# Design review: a minibinder for bacterial 6-carboxy-5,6,7,8-tetrahydropterin synthase

The target was bacterial 6-carboxy-5,6,7,8-tetrahydropterin synthase.

Target sequence: MPKTTLICSFDICAAHQLYNKNWDAQKNIKIFGKCANIHGHQYKLEAFLSGSIDQDTGMLINGYEVERIIGTFLKEKFDHKFLNEDVEFFKTHQPTAEWIAAWVYNQIKDMFPENINLDKVRLYETPELAVEYVD

Starting binder sequence: GHHHNDDDEEAVAILRRIIDQAEDIFEEVYEDYRERHGGDDEDLESVADFLQRMFRHFRQSNINDEDSLRRLLDFLIILLADFIRKFAAYLRQ

Predicted starting complex, target first:
């Protein structure tokens, strides 16, 4: 069966730091360098959704519905957040691009109709640096 | 290599002063928005809340590194510009 992939892109602005509260400031700076200081990124998130084209509508899924589902999650849980404090997952995990991508994937993967699969999430921490998470 | 410690300390002091001034500008503009019966624009409130939290974390963090201050300032400038653009758009409606 032919498989069509829809790619939806979202901009997110968030702040984080890589910091271990069990270490003093000198050790945190030695291990994490300047990442131990609070800083922010303009992230770009791409979600890859796949399935078969519906013969009656000509669509994989309604694009407005996808933007609403993913956009609502991102606006409520990721955008304009200090990840270390505002997201429960990041109280026990460093908010690296790798863990952020995994977190987003696992939070949204079951929000789509049964015939639509979330194949992966790609997260750009900068225009030059991205990670992908595939389950 | 030898570092120019006096120049680094001066740059840090200037950068910290600029961030403080950016906070003052933000608070003045945000107060003006609130006085116009603002608070009903969800996107504007979201970025304003984030800016307030970023400035609070800055004051609590005691960042003393020039590169870290520059990165923080760059990020705050982007947020402040976004806030100002959203406020300008709000005024047109």
């Amino acid at each position: 069966m032919p498989k069509t992939t829809l790619i939806c892109s979202f901009d997110i602005c968030a702040a984080h730091q890589l910091y271990n509260k069990n270490w003093d400031a000198q050790k945190n700076i030695k291990i994490f360098g300047k990442c131990a200081n609070i800083h922010g990124h303009q992230y770009k998130l791409e979600a890859f959704l796949s399935g078969s084209i519906d013969q009656d509508t000509g669509m994989l899924i309604n694009g407005y519905e996808v933007e609403r589902i993913i956009g609502t999650f991102l606006k409520e849980k990721f955008d304009h957040k200090f990840l270390n404090e505002d997201v429960e997952f990041f109280k026990t995990h460093q908010p690296t691009a790798e863990w952020i991508a995994a977190w987003v994937y696992n939070q949204i993967k079951d929000m789509f109709p049964e015939n639509i699969n979330l194949d992966k999430v790609r997260l750009y921490e900068t225009p030059e640096l991205a990670v992908e998470y595939v389950d | 290599g030898h570092h120019h410690n006096d120049d680094d300390e001066e740059a840090v002091a200037i950068l910290r002063r600029i961030i403080d001034q950016a906070e003052d500008i933000f608070e003045e503009v945000y107060e003006d928005y609130r006085e116009r019966h603002g608070g009903d624009d969800e996107d504007l409130e979201s970025v304003a809340d984030f800016l307030q939290r970023m400035f609070r974390h800055f004051r609590q963090s005691n960042i003393n590194d020039e590169d870290s201050l520059r990165r923080l300032l760059d990020f705050l400038i982007i947020l402040l510009a976004d806030f100002i653009r959203k406020f300008a758009a709000y005024l047109r409606q």

All complexes were modeled, and the binding outcomes drawn from them are predictions rather than measurements.

## The contact faces of binder helices 2 and 3

Trial 1 changed the starting binder's Ser46 to Ala in helix 2, and Phe75 to Ile and Leu79 to Val in helix 3. It was predicted to weaken binding greatly, so the start remained the baseline. Ser46 had hydrogen-bonded to target His80, Phe75 had rested against target Cys13, Gly40 and His41, and Leu79 had also met Cys13. The variant could not be placed reliably, perhaps because smaller side chains covered this surface poorly.

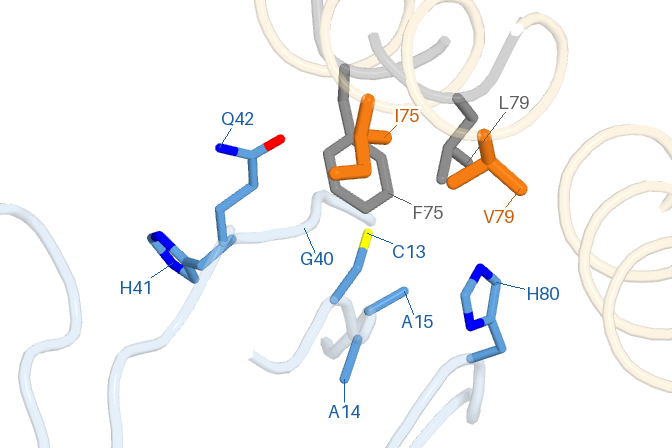
Phe75 to Ile and Leu79 to Val near target Cys13, Gly40 and His41, with old side chains gray, new ones orange and target residues blue. In every panel, a dashed line is a polar contact in that particular model; the text goes by what most predictions agree on, which may be fewer bonds.

Trial 2 combined Ser46 to Gly, Phe50 to Asp and Arg53 to Ile in helix 2, and scored far below the baseline. Phe50 had covered target Ala14, Ala15, His80 and Lys81. Aspartate paired with Lys81 but sat near the like charge of target Asp86, probably a poor exchange for nonpolar packing. Ser46's hydrogen bond disappeared, as did Arg53's salt bridges to target Glu85 and Asp86.

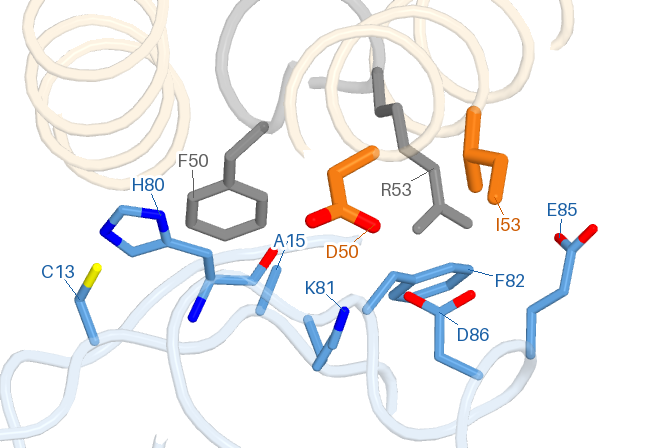
Phe50 to Asp and Arg53 to Ile beside target His80, Lys81, Glu85 and Asp86.

In trial 3, Phe50 to Asn and Phe75 to Ser were predicted to impair binding severely. No dependable binding arrangement emerged. Each helix had traded an aromatic ring for a small polar group, which suggested that nonpolar bulk mattered at one or both positions.

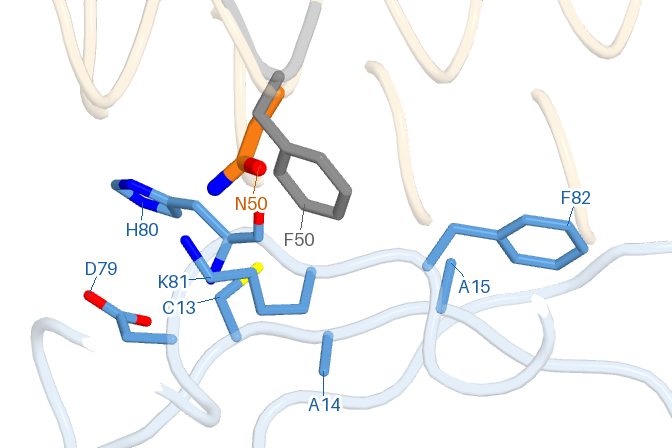
Phe50 to Asn, overlaid on the baseline pose, near target Ala14, Ala15, His80 and Lys81.

## The charged edges and the connecting loop

Trial 4 changed Val47 to Lys and Arg53 to Glu in helix 2, and Asp65 to Gln in the following loop. The set was predicted to be harmless, but offered no gain and was not kept. Lys47 preserved contact with target His80, while Gln65 replaced a salt bridge to target Lys34 with a hydrogen bond to target Asn37. Glu53 lay against target Phe82, despite nearby Glu85 and Asp86. The original salt bridges at binder positions 53 and 65 seemed dispensable in this combination.

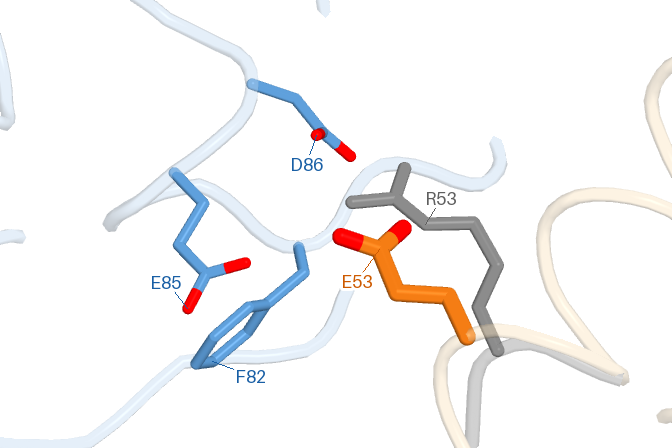
Arg53 to Glu beside target Phe82, Glu85 and Asp86.

Trial 5 made Asp43 to Thr in helix 2, Asp65 to Tyr in the loop and Ile78 to Leu in helix 3. The result was expected to be a much weaker binder. The aspartates' salt bridges to target Lys75 and Lys34 gave way to glancing contacts, while Leu78 still met target Gln42. Since trial 4 had tolerated losing Asp65, the loss of Asp43 or the bulky tyrosine may have been responsible.

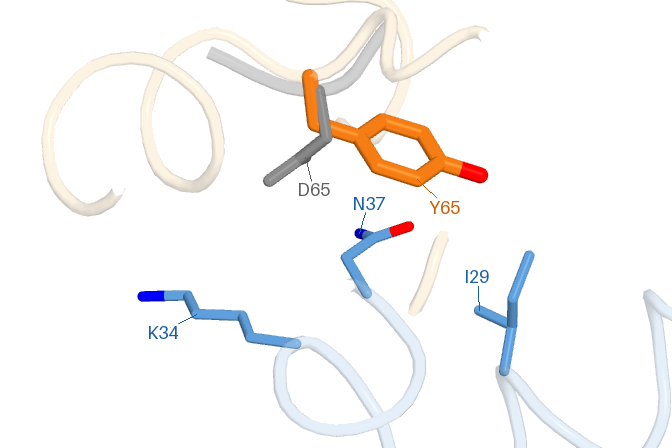
Asp65 to Tyr near target Ile29, Lys34 and Asn37.

## The central surface around target Ala15, His39 and His80

Trial 6, with Glu42 to Arg and Met54 to Arg in helix 2 plus Phe75 to Ile, scored far below the baseline. Glu42 had made no lasting contact, whereas Met54 had nestled against target Ala15 and Ile38. A charge would plausibly suit those nonpolar neighbors badly, but the variant's placement was uncertain and it also lacked the Phe75 ring.

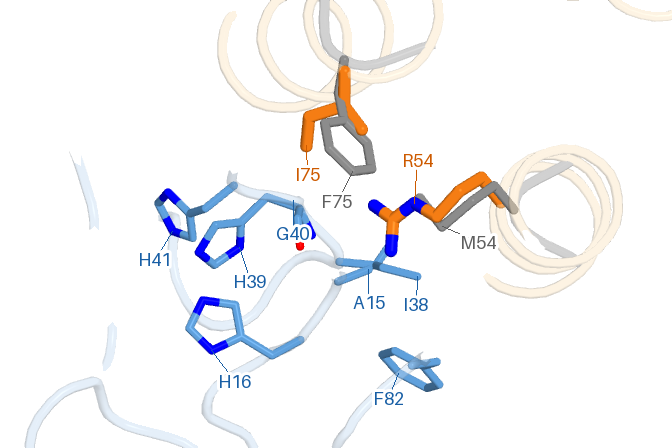
Phe75 to Ile and Met54 to Arg, overlaid on the baseline pose, near target Ala15, Ile38 and His41.

For trial 7, Glu42 to Phe and Phe50 to Leu were predicted to leave binding about the same, and the baseline stood. Phe42 reached target Lys75, and Leu50 settled against target His80 and Phe82. Binder Arg71 and Leu79 lost their packing against target His39 and Cys13, respectively. Position 50 apparently could manage with a nonpolar side chain that had no ring.

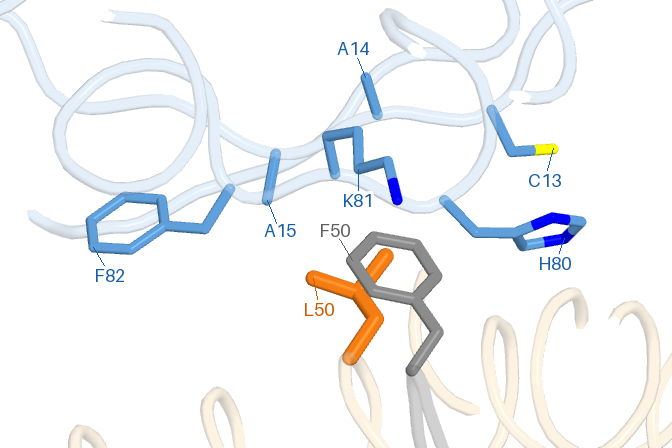
Phe50 to Leu among target Ala14, Ala15, His80 and Phe82.

Trial 8 introduced Ser46 to Asp, Phe75 to Tyr and Ile78 to Ser, together predicted to be harmful. Tyrosine preserved the ring's contacts and added hydrogen bonds to the backbone of target Ala14 and His41. However, Asp46 lost the hydrogen bond to target His80, and Ser78 only grazed target Gln42. Those losses may have outweighed anything the tyrosine hydroxyl offered.

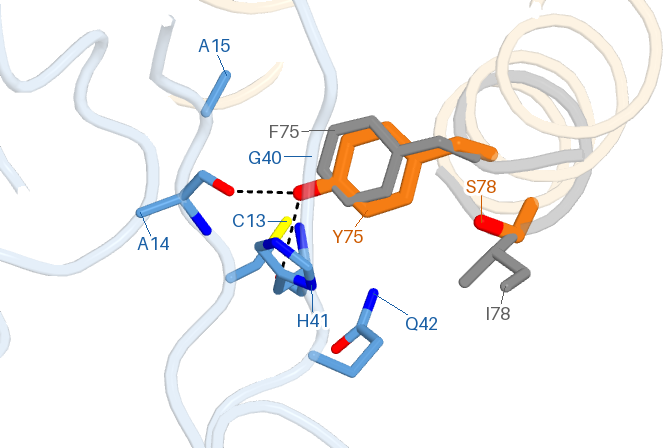
Phe75 to Tyr and Ile78 to Ser beside target Cys13, Ala14, His41 and Gln42.

Met54 to Pro in helix 2 and Arg71 to Gly in helix 3 made up trial 9, which was predicted to weaken binding sharply. Met54 had contacted target Ala15 and Ile38, and Arg71 target His39. The new complex was too uncertain to interpret. Besides removing long side chains, proline and glycine both tend to destabilize helices, so the binder's fold may have suffered.

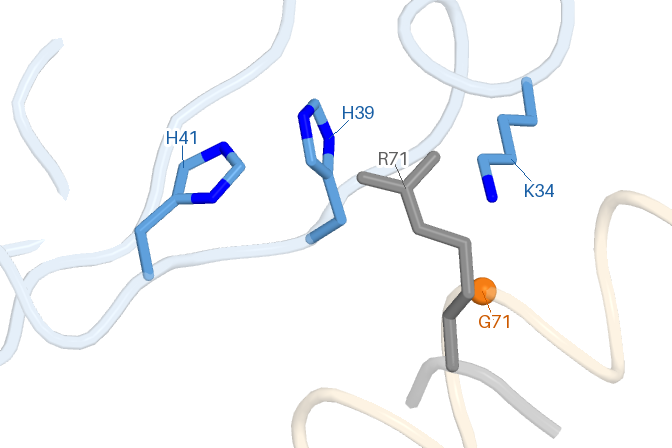
Arg71 to Gly near target Lys34, His39 and His41.

Trial 10 joined Phe50 to Leu with Ile78 to Leu and Asp82 to Glu in helix 3. It was predicted to improve binding, and all three changes entered the baseline. Leu50 again lay against target His80 and Phe82, and Leu78 kept the contact with target Gln42. Where Asp82 had lacked a stable partner, the longer Glu82 hydrogen-bonded to target His80. Binder Met54 also gained target His39, while Leu79 left target Cys13. Glutamate's reach may have helped, but no change was tested alone.

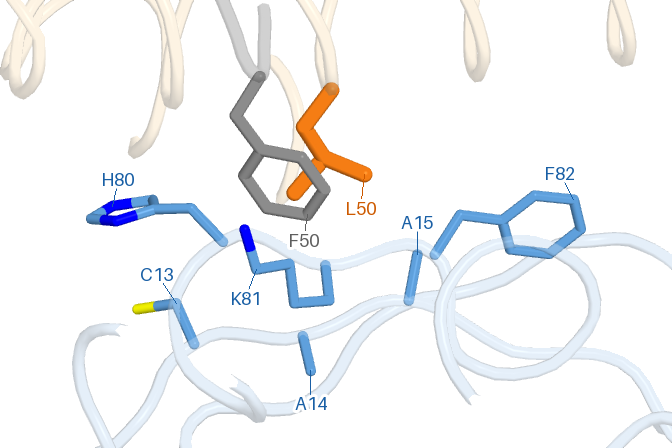
Phe50 to Leu beside target Ala15, His80, Lys81 and Phe82.

Trial 11 changed Arg71 to His, Phe75 to Leu and Glu82 back to Asp, and scored below the new baseline. His71 met target His39, and Asp82 kept the bond to target His80, so that bond did not strictly require glutamate. Leu75 stayed on target Gly40 but exchanged Cys13, Ala14 and His41 for Ala15 and His39. A flat ring probably fitted these target strands better than a branched chain.

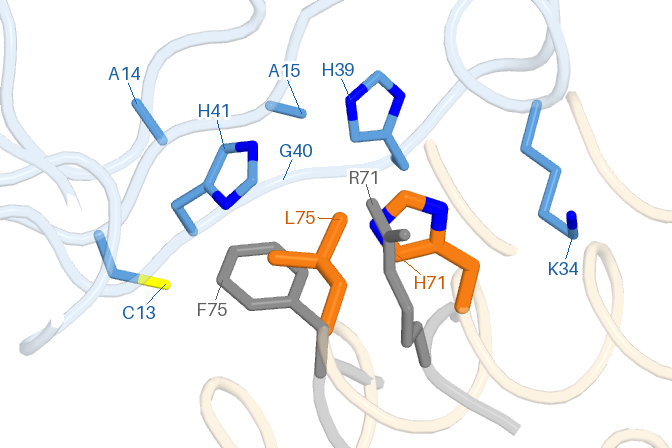
Phe75 to Leu and Arg71 to His near target Cys13, Ala15, His39 and His41.

In trial 12, Arg53 to Leu, Phe58 to Tyr and Phe75 to Gln were predicted to be very harmful. Modeling gave no trustworthy placement. Phe58, in helix 2, had made no consistent target contact, so the likelier causes were losing Arg53's salt bridges and putting a flexible amide where the Phe75 ring had spanned the target strands.

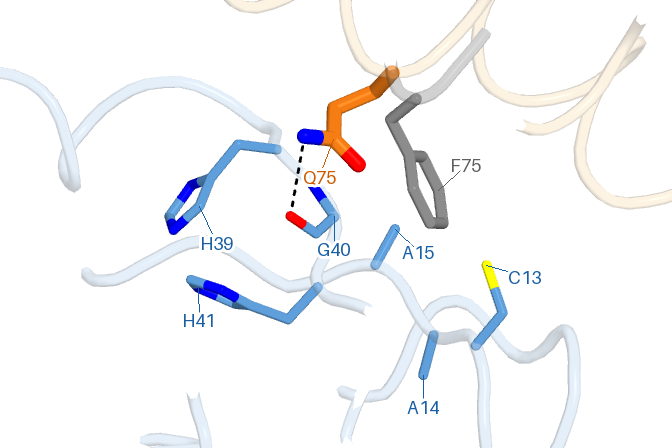
Phe75 to Gln beside target Cys13, Ala14, Gly40 and His41.

Trial 13 altered helix 3 with Ser68 to Asp, Phe75 to His and Glu82 to His, giving what was expected to be a far weaker binder. Ser68 had only brushed target Lys34 and Asn37, while Glu82 had bonded to target His80. The new contacts could not be assigned with confidence. Histidine's smaller, more polar ring may have replaced phenylalanine poorly, though the other changes could also have contributed.

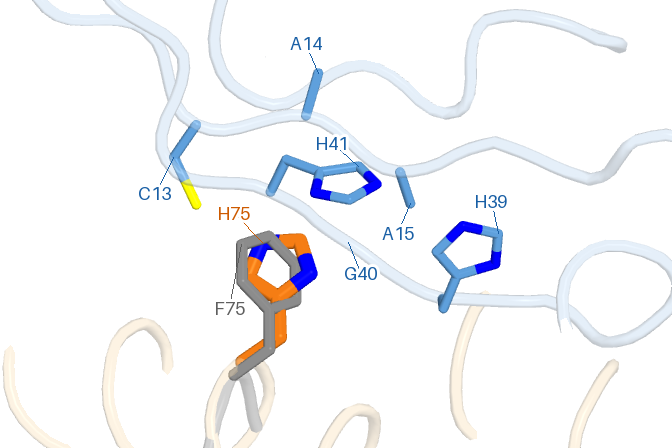
Phe75 to His near target Cys13, Ala14, Gly40 and His41.

## The flanks around target Asn37 and Glu85

Trial 14 paired Asp6 to Pro in helix 1 with His57 to Tyr in helix 2. It scored about level with the baseline and was not carried forward. Position 6 had no stable target contact in either form. His57 had touched target Ile38 and Phe82 and hydrogen-bonded to target Glu85. Tyrosine instead lay against target Asn37 and Ile38, bonding to the former and to the latter's backbone, in what looked like an even trade.

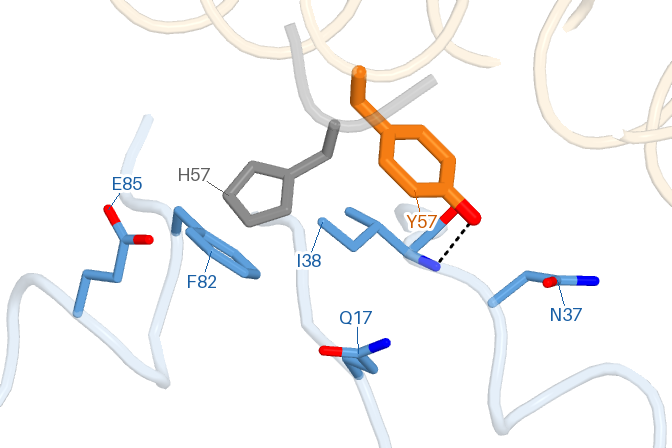
His57 to Tyr among target Asn37, Ile38, Phe82 and Glu85.

With Leu50 to Glu, Arg53 to Val and Leu79 to Phe, trial 15 was predicted to impair binding greatly. The binder found no convincing position on the target. Glutamate put a charge where leucine had covered target His80 and Phe82, and valine removed a positive partner for target Glu85 and Asp86, a combination likely to suit this acidic edge poorly. Leu79 had only skimmed His80, and the effect of enlarging it was unclear.

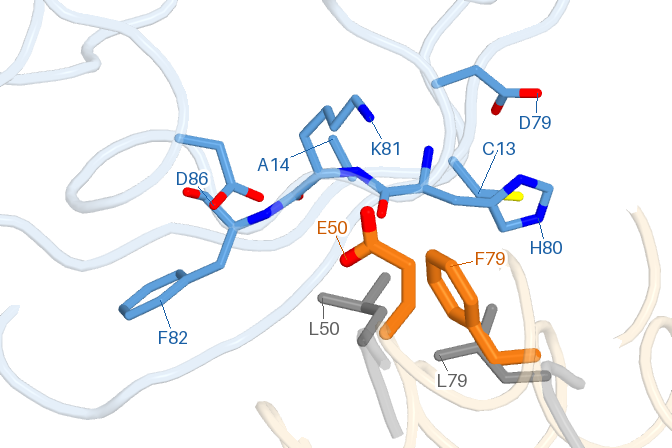
Leu50 to Glu and Leu79 to Phe, overlaid on the baseline pose, near target His80, Phe82 and Asp86.

Trial 16 changed Ile63 to Leu and Asp65 to Glu in the loop, and Ser68 to Thr in helix 3. These were predicted to weaken binding. Leu63 still met target Asn37, Glu65 loosened the contact with target Lys34, and Thr68 remained marginal. Farther away, binder His57 lost target Phe82 and Glu85, and binder Phe75 lost target Ala14. The binder may have shifted, since the local contacts alone explained little.

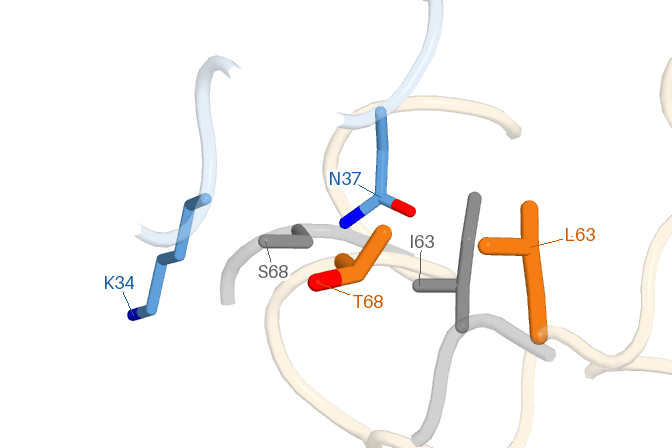
Ser68 to Thr and Ile63 to Leu beside target Lys34 and Asn37.

Trial 17 placed Leu50 to Val, Arg53 to Glu and Met54 to Phe along helix 2, and scored far below the baseline. Its bound geometry remained unresolved. Valine may have been too short to reach target His80 and Phe82, or phenylalanine too rigid for methionine's place against target Ala15, Ile38 and His39. Glu53 had been tolerated in trial 4, so charge reversal alone was a doubtful explanation.

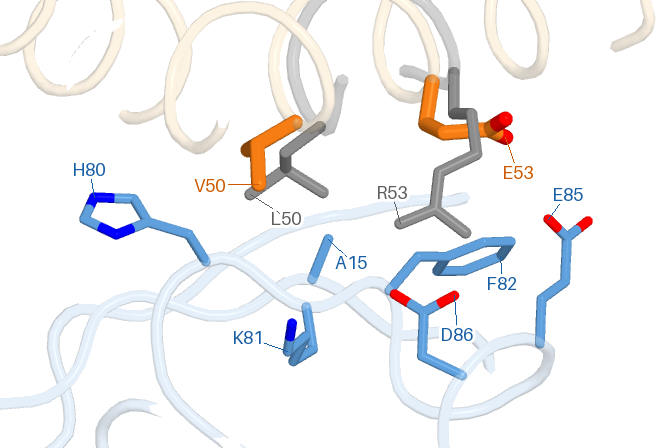
Leu50 to Val and Arg53 to Glu, overlaid on the baseline pose, near target His80, Phe82, Glu85 and Asp86.

In trial 18, Arg53 to Lys and Arg71 to Met were predicted to strengthen binding, and both were kept. Lys53 retained the salt bridge to target Asp86 but gave up the one to Glu85. Arg71 had made only faint contact with target His39 and His41, whereas Met71 packed against target Lys34 and His39. An uncharged, flexible chain plausibly sat more comfortably beside that lysine, although the two changes were not separated.

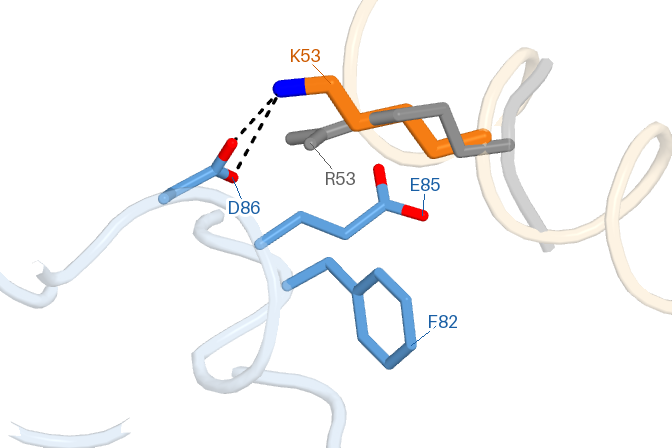
Arg53 to Lys beside target Phe82, Glu85 and Asp86.

## The whole interface

The best design came from trial 18 and was expected to be a much stronger binder than the start. It carried Phe50 to Leu, Arg53 to Lys, Arg71 to Met, Ile78 to Leu and Asp82 to Glu, and its interface was modeled with confidence.

Final binder sequence: GHHHNDDDEEAVAILRRIIDQAEDIFEEVYEDYRERHGGDDEDLESVADLLQKMFRHFRQSNINDEDSLRMLLDFLILLLAEFIRKFAAYLRQ

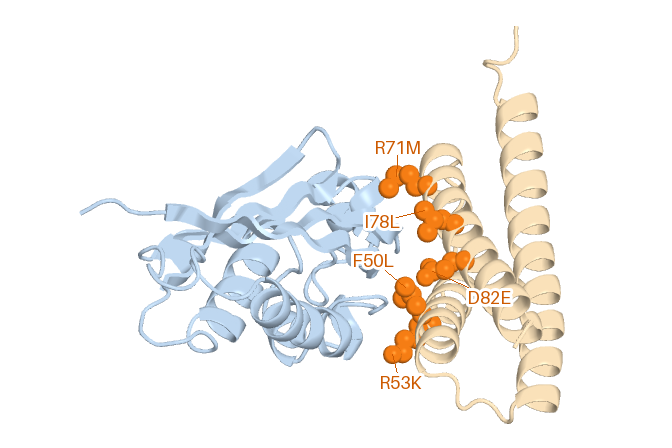
The final complex, with the target pale blue, the binder pale orange and side chains that differ from the start as orange spheres.

The predictions favored a nonpolar center built on binder positions 50, 54 and 75: leucine or phenylalanine at 50 against target His80, methionine at 54 against target Ala15, Ile38 and His39, and phenylalanine at 75 across target Cys13, Ala14, Gly40 and His41. Every variant that replaced Met54 or Phe75 scored lower, though always with other changes present. In the best design, Met71 and Leu78 extended this packing to target Lys34 and Gln42.

Around that center, the favored binder offered complementary polar groups: Asp43 for target Lys75, Lys53 and Arg56 for target Asp86 and Glu85, Ser68 for target Asn37, and Glu82 for target His80. Binder positions 42, 47, 53, 57 and 65 tolerated some substitutions. The predictions disfavored combinations that put polar or acidic residues at 50, removed the ring at 75, shrank 78 to serine, removed both Asp43 and Asp65, or introduced proline or glycine into the contacting helices.